Q: The target is a heavy-metal-associated domain-containing protein from Rhodospirillales: MLNLKVEGINCGGCVSSIKKALAVAAPGAEVAVDIPTGAVKVTGAADRGKVVAAIEDAGYDVTGGVA

The starting binder is an antibody Fv: VH: EVQLLESGGGLVQPGGSLRLSCAASGFTSGKGPMSWVRQAPGKGLEWVSAILSLVGITYYADSVKGRFTISRDNSKNTLYLQMNSLRAEDTAVYYCAKFSNSRPEFTFWGQGTLVTVSS VL: DIQMTQSPSSLSASVGDRVTITCRASQSISSALNWYQQKPGKAPKLLIYAANKLQSGVPSRFSGSGSGTDFTLTISSLQPEDFATYYCQQSYDMSRTFGQGTKVEIK

Co-folded model of the target and the binder:
């Protein structure tokens, strides 16, 4: 499980964009996003480096998190 | 420094097609979608399309869906806009832009390329 | 689609005046609102991001306020170089819709 802290998440549109990007970068992973805290949880066989790159490519900063 | 340079604009008849290119150069520490924004003569800015460069997901304004296709060649660091079925209302300066949600200081714009759709 | 409505569409002011431009979103966008300045023949320049944060290199006479649906750009003392068109832009979703613009003219 990856628990990431992501800045710039402020809406359902942000959640949709992040989930779409992670569906490509981490196929089969489940993604939960908590808008108030910016927490993004990724479960399944996911490479942290690929997950972070995909979120940042979508325009959001990953500022923390523990695998 | 980051530079974005658009090309491929010109005069085209209604129903015609053009392909715009945006060459990106320079190092950027920011990340974010590449986008096309247009401005009709004497009018305001209108967002047209965006692409997530790594995963290839695309977004379009309703006014261009089905007619325009955004794409990117990451190996050439080049953004494209294929414009089909052009209409007079597509006449505009087309800007290439890179936006960041978390690091807005890494927002970059090109100088624009003019597309004129006229009989 | 998130619609952004600016007002006024244009205004005339003298050097030294306080200028206020408003922007209203069709739905709450939290603080995901940017302000741009555009001069004729030039690409837009980012002034304010996240509703109230000043971009590097932008004079402190520019400020932004608001959250939710109602946002304001203020120029506390208008300078000759500030005549331009100003745009708000939502950054809430990927569509990044712009307002219609406000042209600021020097009397």
């Amino acid at each position: 499980m990856l628990n990431l802290k992501v800045e710039g998440i402020n809406c359902g549109g942000c959640v949709s964009s992040i989930k779409k990007a992670l569906a490509v970068a981490a196929p089969g992973a489940e993604v939960a996003v908590d808008i108030p805290t910016g927490a993004v949880k990724v479960t399944g066989a996911a490479d942290r480096g690929k997950v972070v790159a995909a979120i940042e490519d979508a325009g959001y900063d990953v500022t923390g998190g523990v695998a | 420094e980051v530079q974005l340079l658009e090309s491929g604009g010109g005069l085209v008849q209604p129903g015609g097609s053009l392909r715009l290119s945006c060459a990106a150069s320079g190092f950027t520490s920011g990340k974010g979608p590449m986008s096309w924004v247009r401005q009709a003569p004497g009018k305001g800015l209108e967002w047209v399309s965006a692409i997530l460069s790594l995963v290839g997901i695309t977004y379009y304004a309703d006014s261009v869906k089905g007619r325009f296709t955004i794409s990117r060649d990451n190996s050439k660091n080049t953004l494209y806009l294929q414009m089909n079925s052009l209409r007079a209302e597509d006449t505009a300066v087309y800007y290439c832009a890179k936006f960041s949600n978390s690091r807005p200081e890494f927002t970059f714009w090109g100088q624009g390329t003019l597309v004129t759709v006229s009989s | 689609d998130i619609q952004m409505t600016q007002s006024p569409s244009s205004l005339s002011a003298s050097v030294g005046d306080r200028v206020t431009i408003t922007c209203r979103a069709s739905q709450s966008i939290s603080s995901a609102l940017n302000w741009y300045q555009q001069k004729p023949g030039k690409a837009p320049k980012l002034l304010i991001y996240a509703a109230n944060k000043l971009q590097s290199g932008v004079p402190s006479r520019f400020s932004g306020s608001g959250s939710g649906t109602d946002f304001t750009l203020t120029i506390s003392s208008l300078q000759p170089e500030d005549f331009a068109t100003y745009y708000c832009q939502q950054s809430y979703d990927m569509s990044r819709t712009f307002g219609q613009g406000t042209k600021v003219e020097i009397k």

How does it sit on the target?

A: Every structure and effect on binding here comes from a model, with nothing measured. H: and L: mark the binder's heavy and light chains, unprefixed residues are the target's, and numbering is sequential along each chain.

CDR-H2 lies against the target's helices, covering Lys20, Ala21, Val24, Ala53 and Ala58 and hydrogen-bonding to Asp57. CDR-H1 forms a salt bridge with Glu56, while CDR-H3 follows the loop from Gly59 to Asp61. CDR-L3 touches Cys11 and Ala58. This design is our first reference, the best so far against which each new one is judged.

Q: H:Leu54 rests on Ala53 and Asp57, its backbone bonding to the latter, and L:Tyr92 touches Cys11. Do H:Leu54→Thr and L:Tyr92→Leu disrupt association with the target?

A: Yes, predicted association is disrupted, and no reliable pose emerges. Both side chains shrink, so lost packing is plausible, but neither can be singled out.

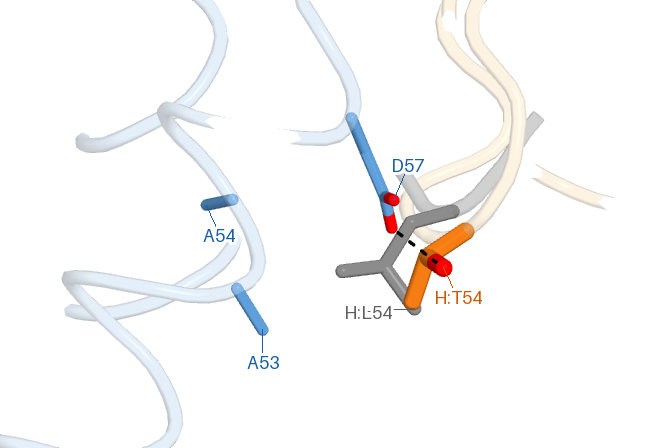
H:Leu54→Thr near Ala53, Ala54 and Asp57, with the old side chain gray, the new one orange and target residues blue. These views use one predicted model apiece and draw its polar contacts as dashes; the description keeps to bonds found in a majority of the models.

Q: In CDR-H2, H:Val55 contacts Ala21 and Val24, and H:Ile57 contacts Lys20 and Val24. Tell me if H:Val55→Met with H:Ile57→Met compromises binding.

A: Yes, modelled binding is compromised, and the binder's placement becomes uncertain. Long, flexible methionines may fit this helix less well than compact, branched side chains.

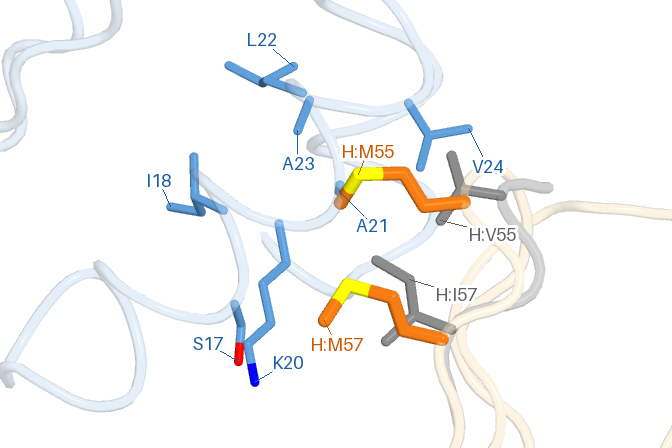
H:Val55→Met and H:Ile57→Met, overlaid on the earlier pose beside Lys20, Ala21 and Val24.

Q: Is the binder improved by H:Ile57→Leu alone, at that contact with Lys20 and Val24?

A: It appears not; the prediction hardly changes. Leucine covers the same residues, probably because it matches isoleucine in size and hydrophobicity. The H:Val55 backbone gains a hydrogen bond to Asp57, but the reference stays.

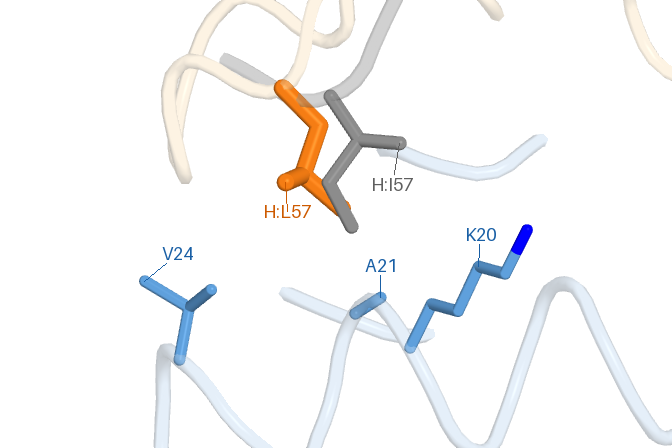
H:Ile57→Leu beside Lys20, Ala21 and Val24.

Q: H:Ser102 in CDR-H3 lies against Tyr60 and Asp61 and hydrogen-bonds to the Gly59 and Asp61 backbones. Is binding better after H:Ser102→Met, or not?

A: Not better; predicted binding is about the same. Methionine contacts Gly8, Gly59, Tyr60 and Asp61, while those hydrogen bonds disappear, as does the one between H:Asn101 and Gly59. Added packing may offset the loss. Serine stays.

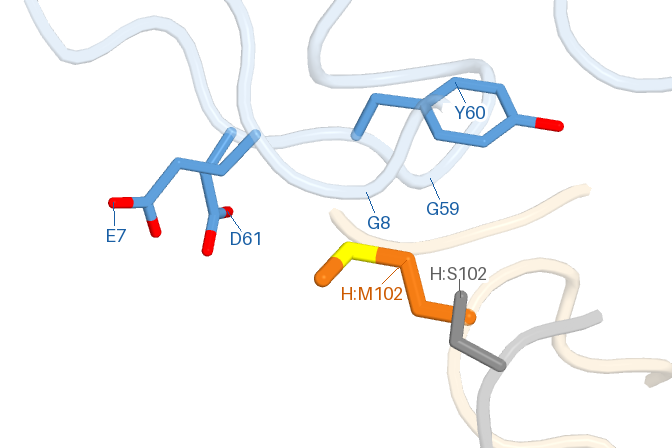
H:Ser102→Met near Gly8, Tyr60 and Asp61, with the old binder overlaid on the new pose.

Q: H:Pro33 in CDR-H1 sits on Ala58. H:Asn101 bonds to the Gly59 backbone and to Tyr60, which it also leans against. Do H:Pro33→Leu and H:Asn101→Tyr disrupt association?

A: Yes, association is expected to suffer, and the model settles on no clear pose. Either larger side chain could crowd the interface, or losing proline could loosen CDR-H1.

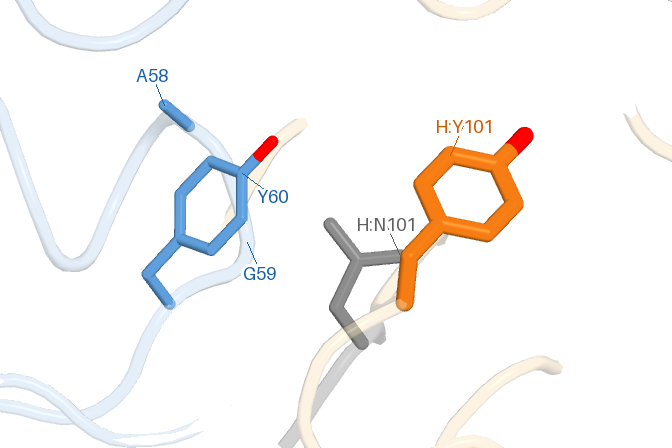
H:Asn101→Tyr beside Ala58, Gly59 and Tyr60.

Q: Tell me if H:Val55→Phe, at the contact with Ala21 and Val24, compromises binding.

A: Yes, computed binding is compromised. There is no dependable pose to inspect, but this lone mutation suggests too little room between the helices for an aromatic ring.

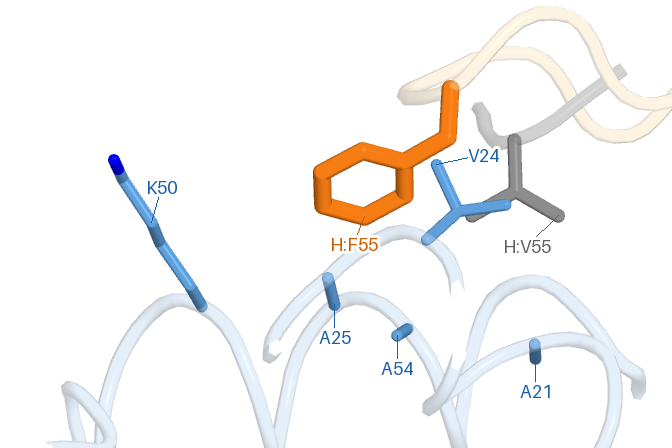
H:Val55→Phe among Ala21, Val24, Ala25 and Ala54.

Q: H:Ser53 bonds to Asp57 through its backbone, and H:Asn101 engages Gly59 and Tyr60. Is the binder improved by H:Ser53→Val with H:Asn101→His?

A: It appears so in the model, and this becomes the reference. Both positions keep their backbone bonds, and H:Val55 adds one to Asp57. Histidine lies against Tyr60 without asparagine's hydrogen bond to it. Ring packing or a steadier CDR-H2 might explain the gain.

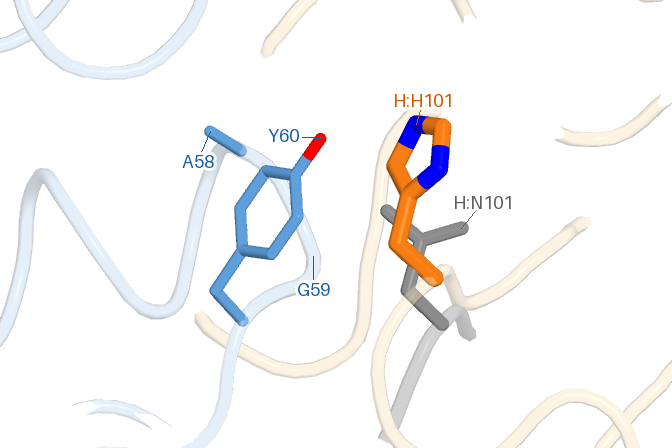
H:Asn101→His beside Ala58, Gly59 and Tyr60.

Q: H:Ser102 now bonds to the backbones of Glu7, Gly59 and Asp61. Is binding better after H:Ser102→Leu, or not?

A: Not better; it's predicted to be worse. Leucine touches only Gly8, and H:His101 loses its Gly59 bond, although some contacts form elsewhere. Methionine also gave up serine's bonds but kept contact with Tyr60 and Asp61, so leucine may fail by sacrificing both bonds and packing.

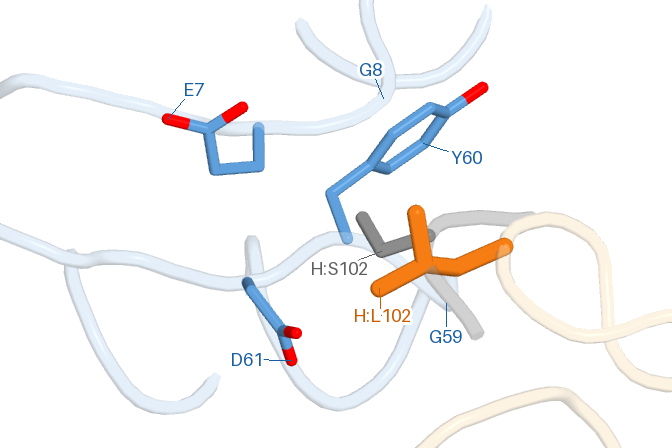
H:Ser102→Leu near Glu7, Gly8, Gly59 and Asp61.

Q: H:Gly32 shares a backbone hydrogen bond with Glu56, and H:Ile57 covers Lys20 and Val24. Do H:Gly32→Lys and H:Ile57→Thr disrupt association?

A: Yes, predicted association is severely disrupted, leaving no trustworthy pose. Lysine may not fit where glycine approaches the target, and threonine offers less hydrophobic surface; either could contribute.

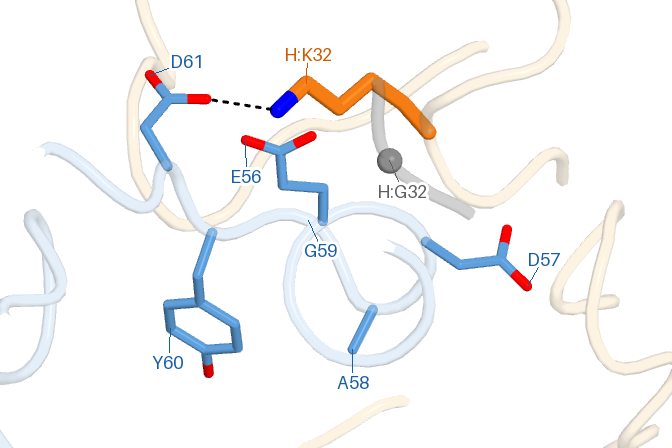
H:Gly32→Lys near Glu56, Asp57 and Gly59.

Q: In this reference, H:Lys31 only grazes Glu56, and H:Pro33 brushes Asp57, Ala58 and Gly59. Tell me if H:Lys31→Phe with H:Pro33→Glu compromises binding.

A: Yes, modelled binding is badly compromised, and the binder cannot be placed reliably. Removing a positive charge and adding a negative one probably suits this acidic patch poorly, and proline may also help shape the loop.

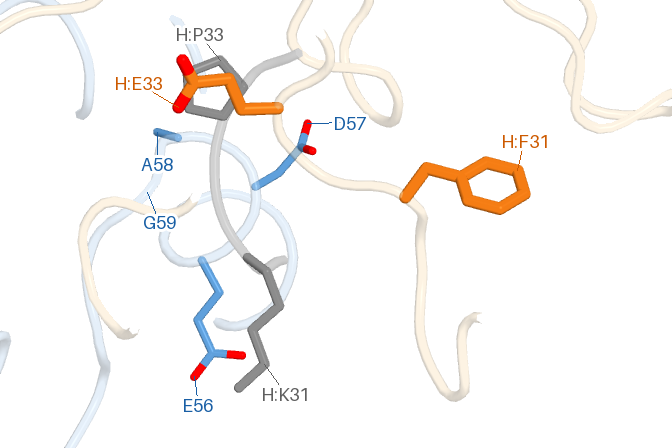
H:Lys31→Phe and H:Pro33→Glu near Glu56, Asp57 and Ala58.

Q: H:Ser100 skims Gly59, while H:Ile57 still rests on Lys20 and Val24. Is the binder improved by H:Ile57→Arg with H:Ser100→Thr?

A: It appears not; predicted binding worsens despite new backbone bonds from CDR-H1 to Asp57. Threonine still skims Gly59, while arginine keeps Lys20 but loses Val24. Trading hydrophobic contact for a positive charge beside lysine may be costly, though that mutation isn't isolated.

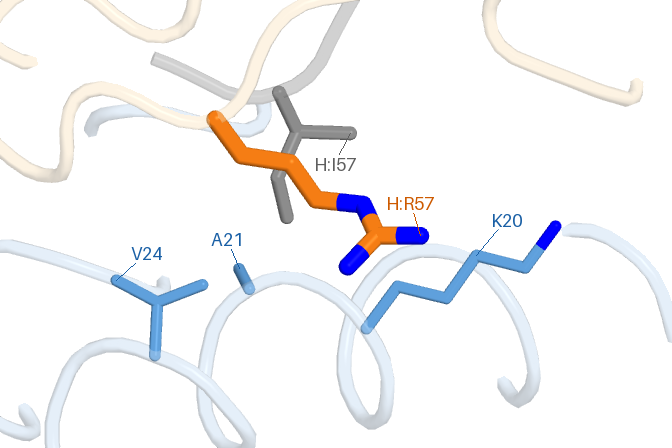
H:Ile57→Arg beside Lys20, Ala21 and Val24.

Q: H:Arg103 in CDR-H3 hardly reaches Asp61, and L:Ser30 in CDR-L1 just brushes Asn10. Is binding better after H:Arg103→Lys and L:Ser30→Asp, or not?

A: Better, yes, by prediction, and both enter the reference. Lysine forms a salt bridge with Asp61, while aspartate touches Cys11 and hydrogen-bonds to the Gly12 backbone. H:His101 also gains a bond to Asn10, and L:Tyr92 reaches Gly12. Either mutation may help by turning a marginal contact into a defined polar one.

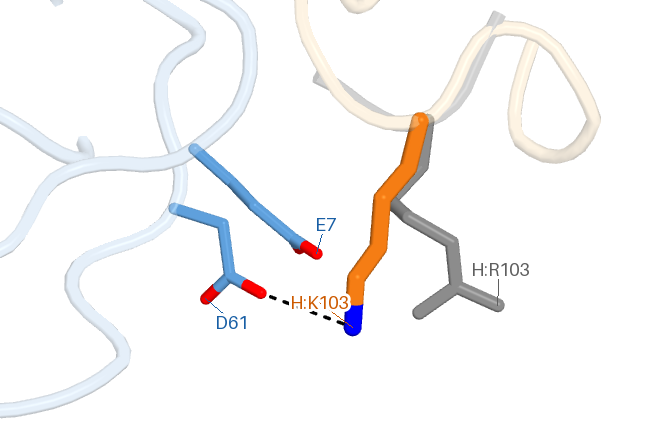
H:Arg103→Lys near Glu7 and Asp61.

Q: H:Leu54 contacts Ala53 and Asp57. H:His101 now bonds to Gly8, Asn10 and Gly59 and nestles against Cys14 and Tyr60. Do H:Leu54→His and H:His101→Tyr disrupt association?

A: Yes, computed association is greatly weakened. H:His54 adds a bond to Asp57 but leaves Ala53, and tyrosine retains only Gly59 and Tyr60. Its larger ring probably cannot reproduce histidine's hydrogen bonding, though both mutations may share the cost.

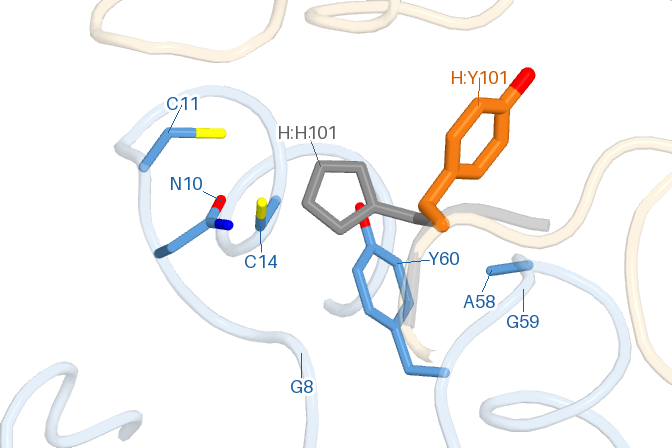
H:His101→Tyr among Gly8, Asn10, Cys14 and Tyr60.

Q: H:Phe106 in CDR-H3 makes no lasting contact with the target. Tell me if H:Phe106→Arg compromises binding.

A: It doesn't; it strengthens predicted binding and joins the reference. Arginine forms a salt bridge with Asp61, and H:Lys103 now pairs with Glu7, although H:Leu54 loses Ala53. The likely benefit is that each acidic residue has its own positive partner.

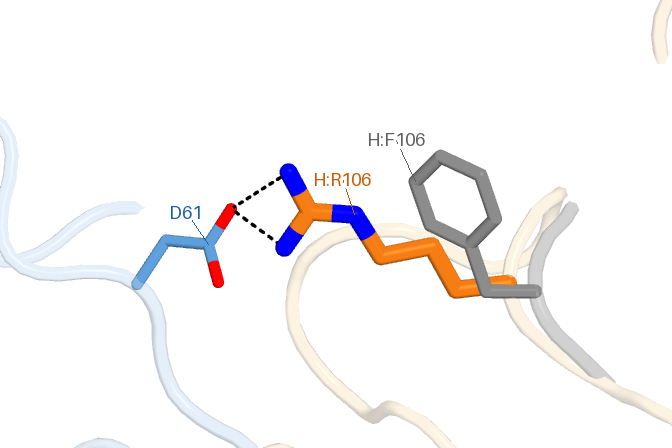
H:Phe106→Arg beside Asp61.

Q: H:Val53 and H:Leu54 both bond to Asp57 through their backbones, and the leucine also presses against it. Is the binder improved by H:Val53→Pro with H:Leu54→Ile?

A: It appears not; predicted binding is essentially unchanged, so the reference stands. Isoleucine preserves leucine's contacts, but proline, lacking a backbone NH, loses its bond. The H:Gly30 bond to Asp57 and the H:Arg106 salt bridge also go. The contacts don't explain why this costs so little.

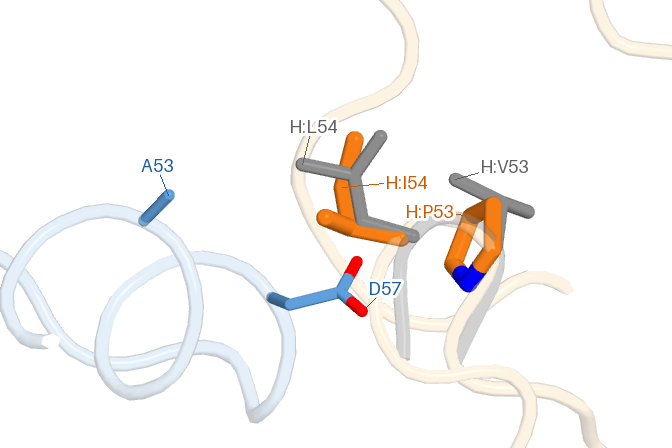
H:Val53→Pro and H:Leu54→Ile near Ala53 and Asp57.

Q: H:Lys103 pairs with Glu7, and H:Arg106 with Asp61. Is binding better after H:Lys103→Ile and H:Arg106→Tyr, or not?

A: Not better; it's predicted to be far worse, with no convincing pose. Both positive charges vanish together, supporting the idea that charge pairing anchors CDR-H3.

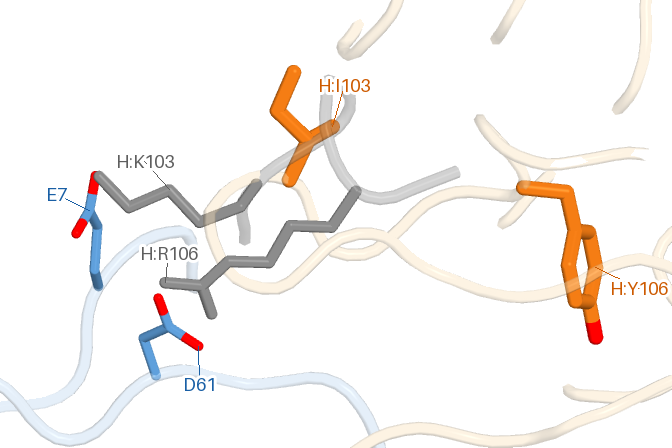
H:Lys103→Ile and H:Arg106→Tyr, overlaid on the earlier pose beside Glu7 and Asp61.

Q: With H:Leu54 against Asp57 and H:Ser100 grazing Gly59, do H:Leu54→His and H:Ser100→Thr disrupt association?

A: Yes, modelled association is disrupted. Both positions keep their contacts, but H:Ser102 trades its Glu7 bond for one to Gly59, and H:Arg106 loses its salt bridge. CDR-H3 may be subtly displaced, though that bridge disappears harmlessly in the design with H:Pro53.

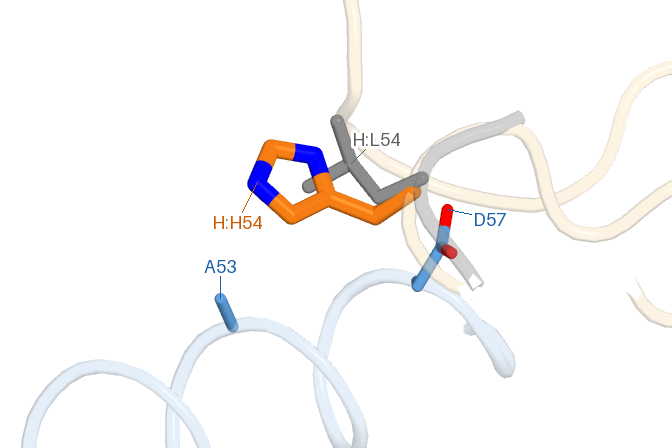
H:Leu54→His beside Ala53 and Asp57.

Q: H:Leu52 lies on Asp57 and Ala58, next to the backbone bond from H:Val53 to Asp57. Tell me if H:Leu52→Ile with H:Val53→Phe compromises binding.

A: Yes, expected binding falls sharply. The local contacts survive, but hydrogen bonds from H:Gly30 to Asp57, H:His101 to Gly59 and H:Ser102 to Glu7 are lost. Altered branching or added bulk in CDR-H2 may shift the neighbouring loops.

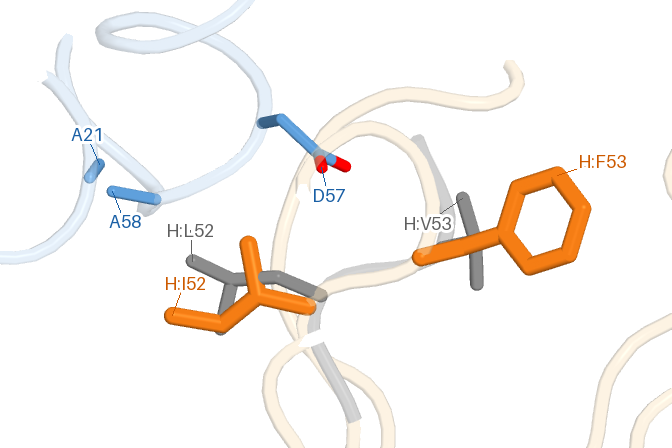
H:Leu52→Ile and H:Val53→Phe near Ala21, Asp57 and Ala58.

Q: Which design comes out best overall?

A: The predictions favor this one: VH: EVQLLESGGGLVQPGGSLRLSCAASGFTSGKGPMSWVRQAPGKGLEWVSAILVLVGITYYADSVKGRFTISRDNSKNTLYLQMNSLRAEDTAVYYCAKFSHSKPERTFWGQGTLVTVSS VL: DIQMTQSPSSLSASVGDRVTITCRASQSIDSALNWYQQKPGKAPKLLIYAANKLQSGVPSRFSGSGSGTDFTLTISSLQPEDFATYYCQQSYDMSRTFGQGTKVEIK

It carries H:Ser53→Val, H:Asn101→His, H:Arg103→Lys, H:Phe106→Arg and L:Ser30→Asp. Its predicted binding is far better than the starting design's, with moderate confidence in the interface.

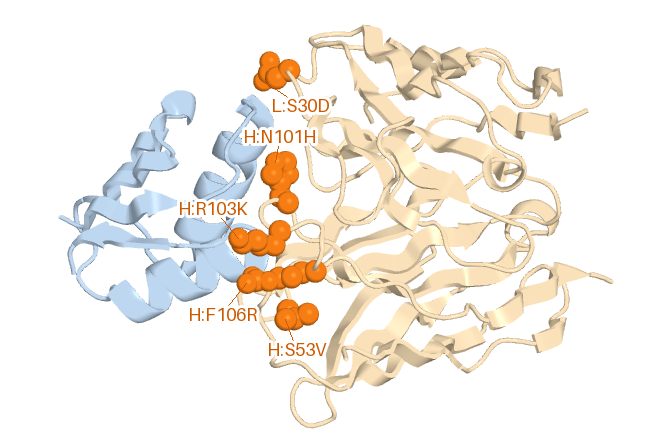
The final complex, with the target pale blue, the binder pale orange and side chains that differ from the start as orange spheres.

Q: What does this target want from a binder?

A: The predictions favor positive side chains facing its acidic residues: H:Lys103 at Glu7, H:Arg106 at Asp61 and H:Lys31 at Glu56. Of the retained mutations, only H:Phe106→Arg shows its benefit in isolation.

Along the target's loops, they favor modestly sized hydrogen-bonding residues: H:His101 reaching Gly8 and Asn10, H:Ser102 meeting the backbone at Glu7 and Asp61, and L:Asp30 at Gly12, with L:Tyr92 covering Cys11 nearby.

Against the helices, they favor aliphatic side chains at H:Leu52, H:Leu54, H:Val55 and H:Ile57, where leucine also serves. H:Gly32 and H:Pro33 sit close to the target, amid backbone bonds from CDR-H1 and CDR-H2 to Glu56 and Asp57.

They argue directly against phenylalanine in place of H:Val55 and leucine in place of H:Ser102. Paired mutations also caution against tyrosine replacing H:His101, histidine replacing H:Leu54, polar replacements for H:Ile57, bulky or acidic additions to CDR-H1, an aromatic ring replacing H:Val53, and stripping the positive charges from CDR-H3.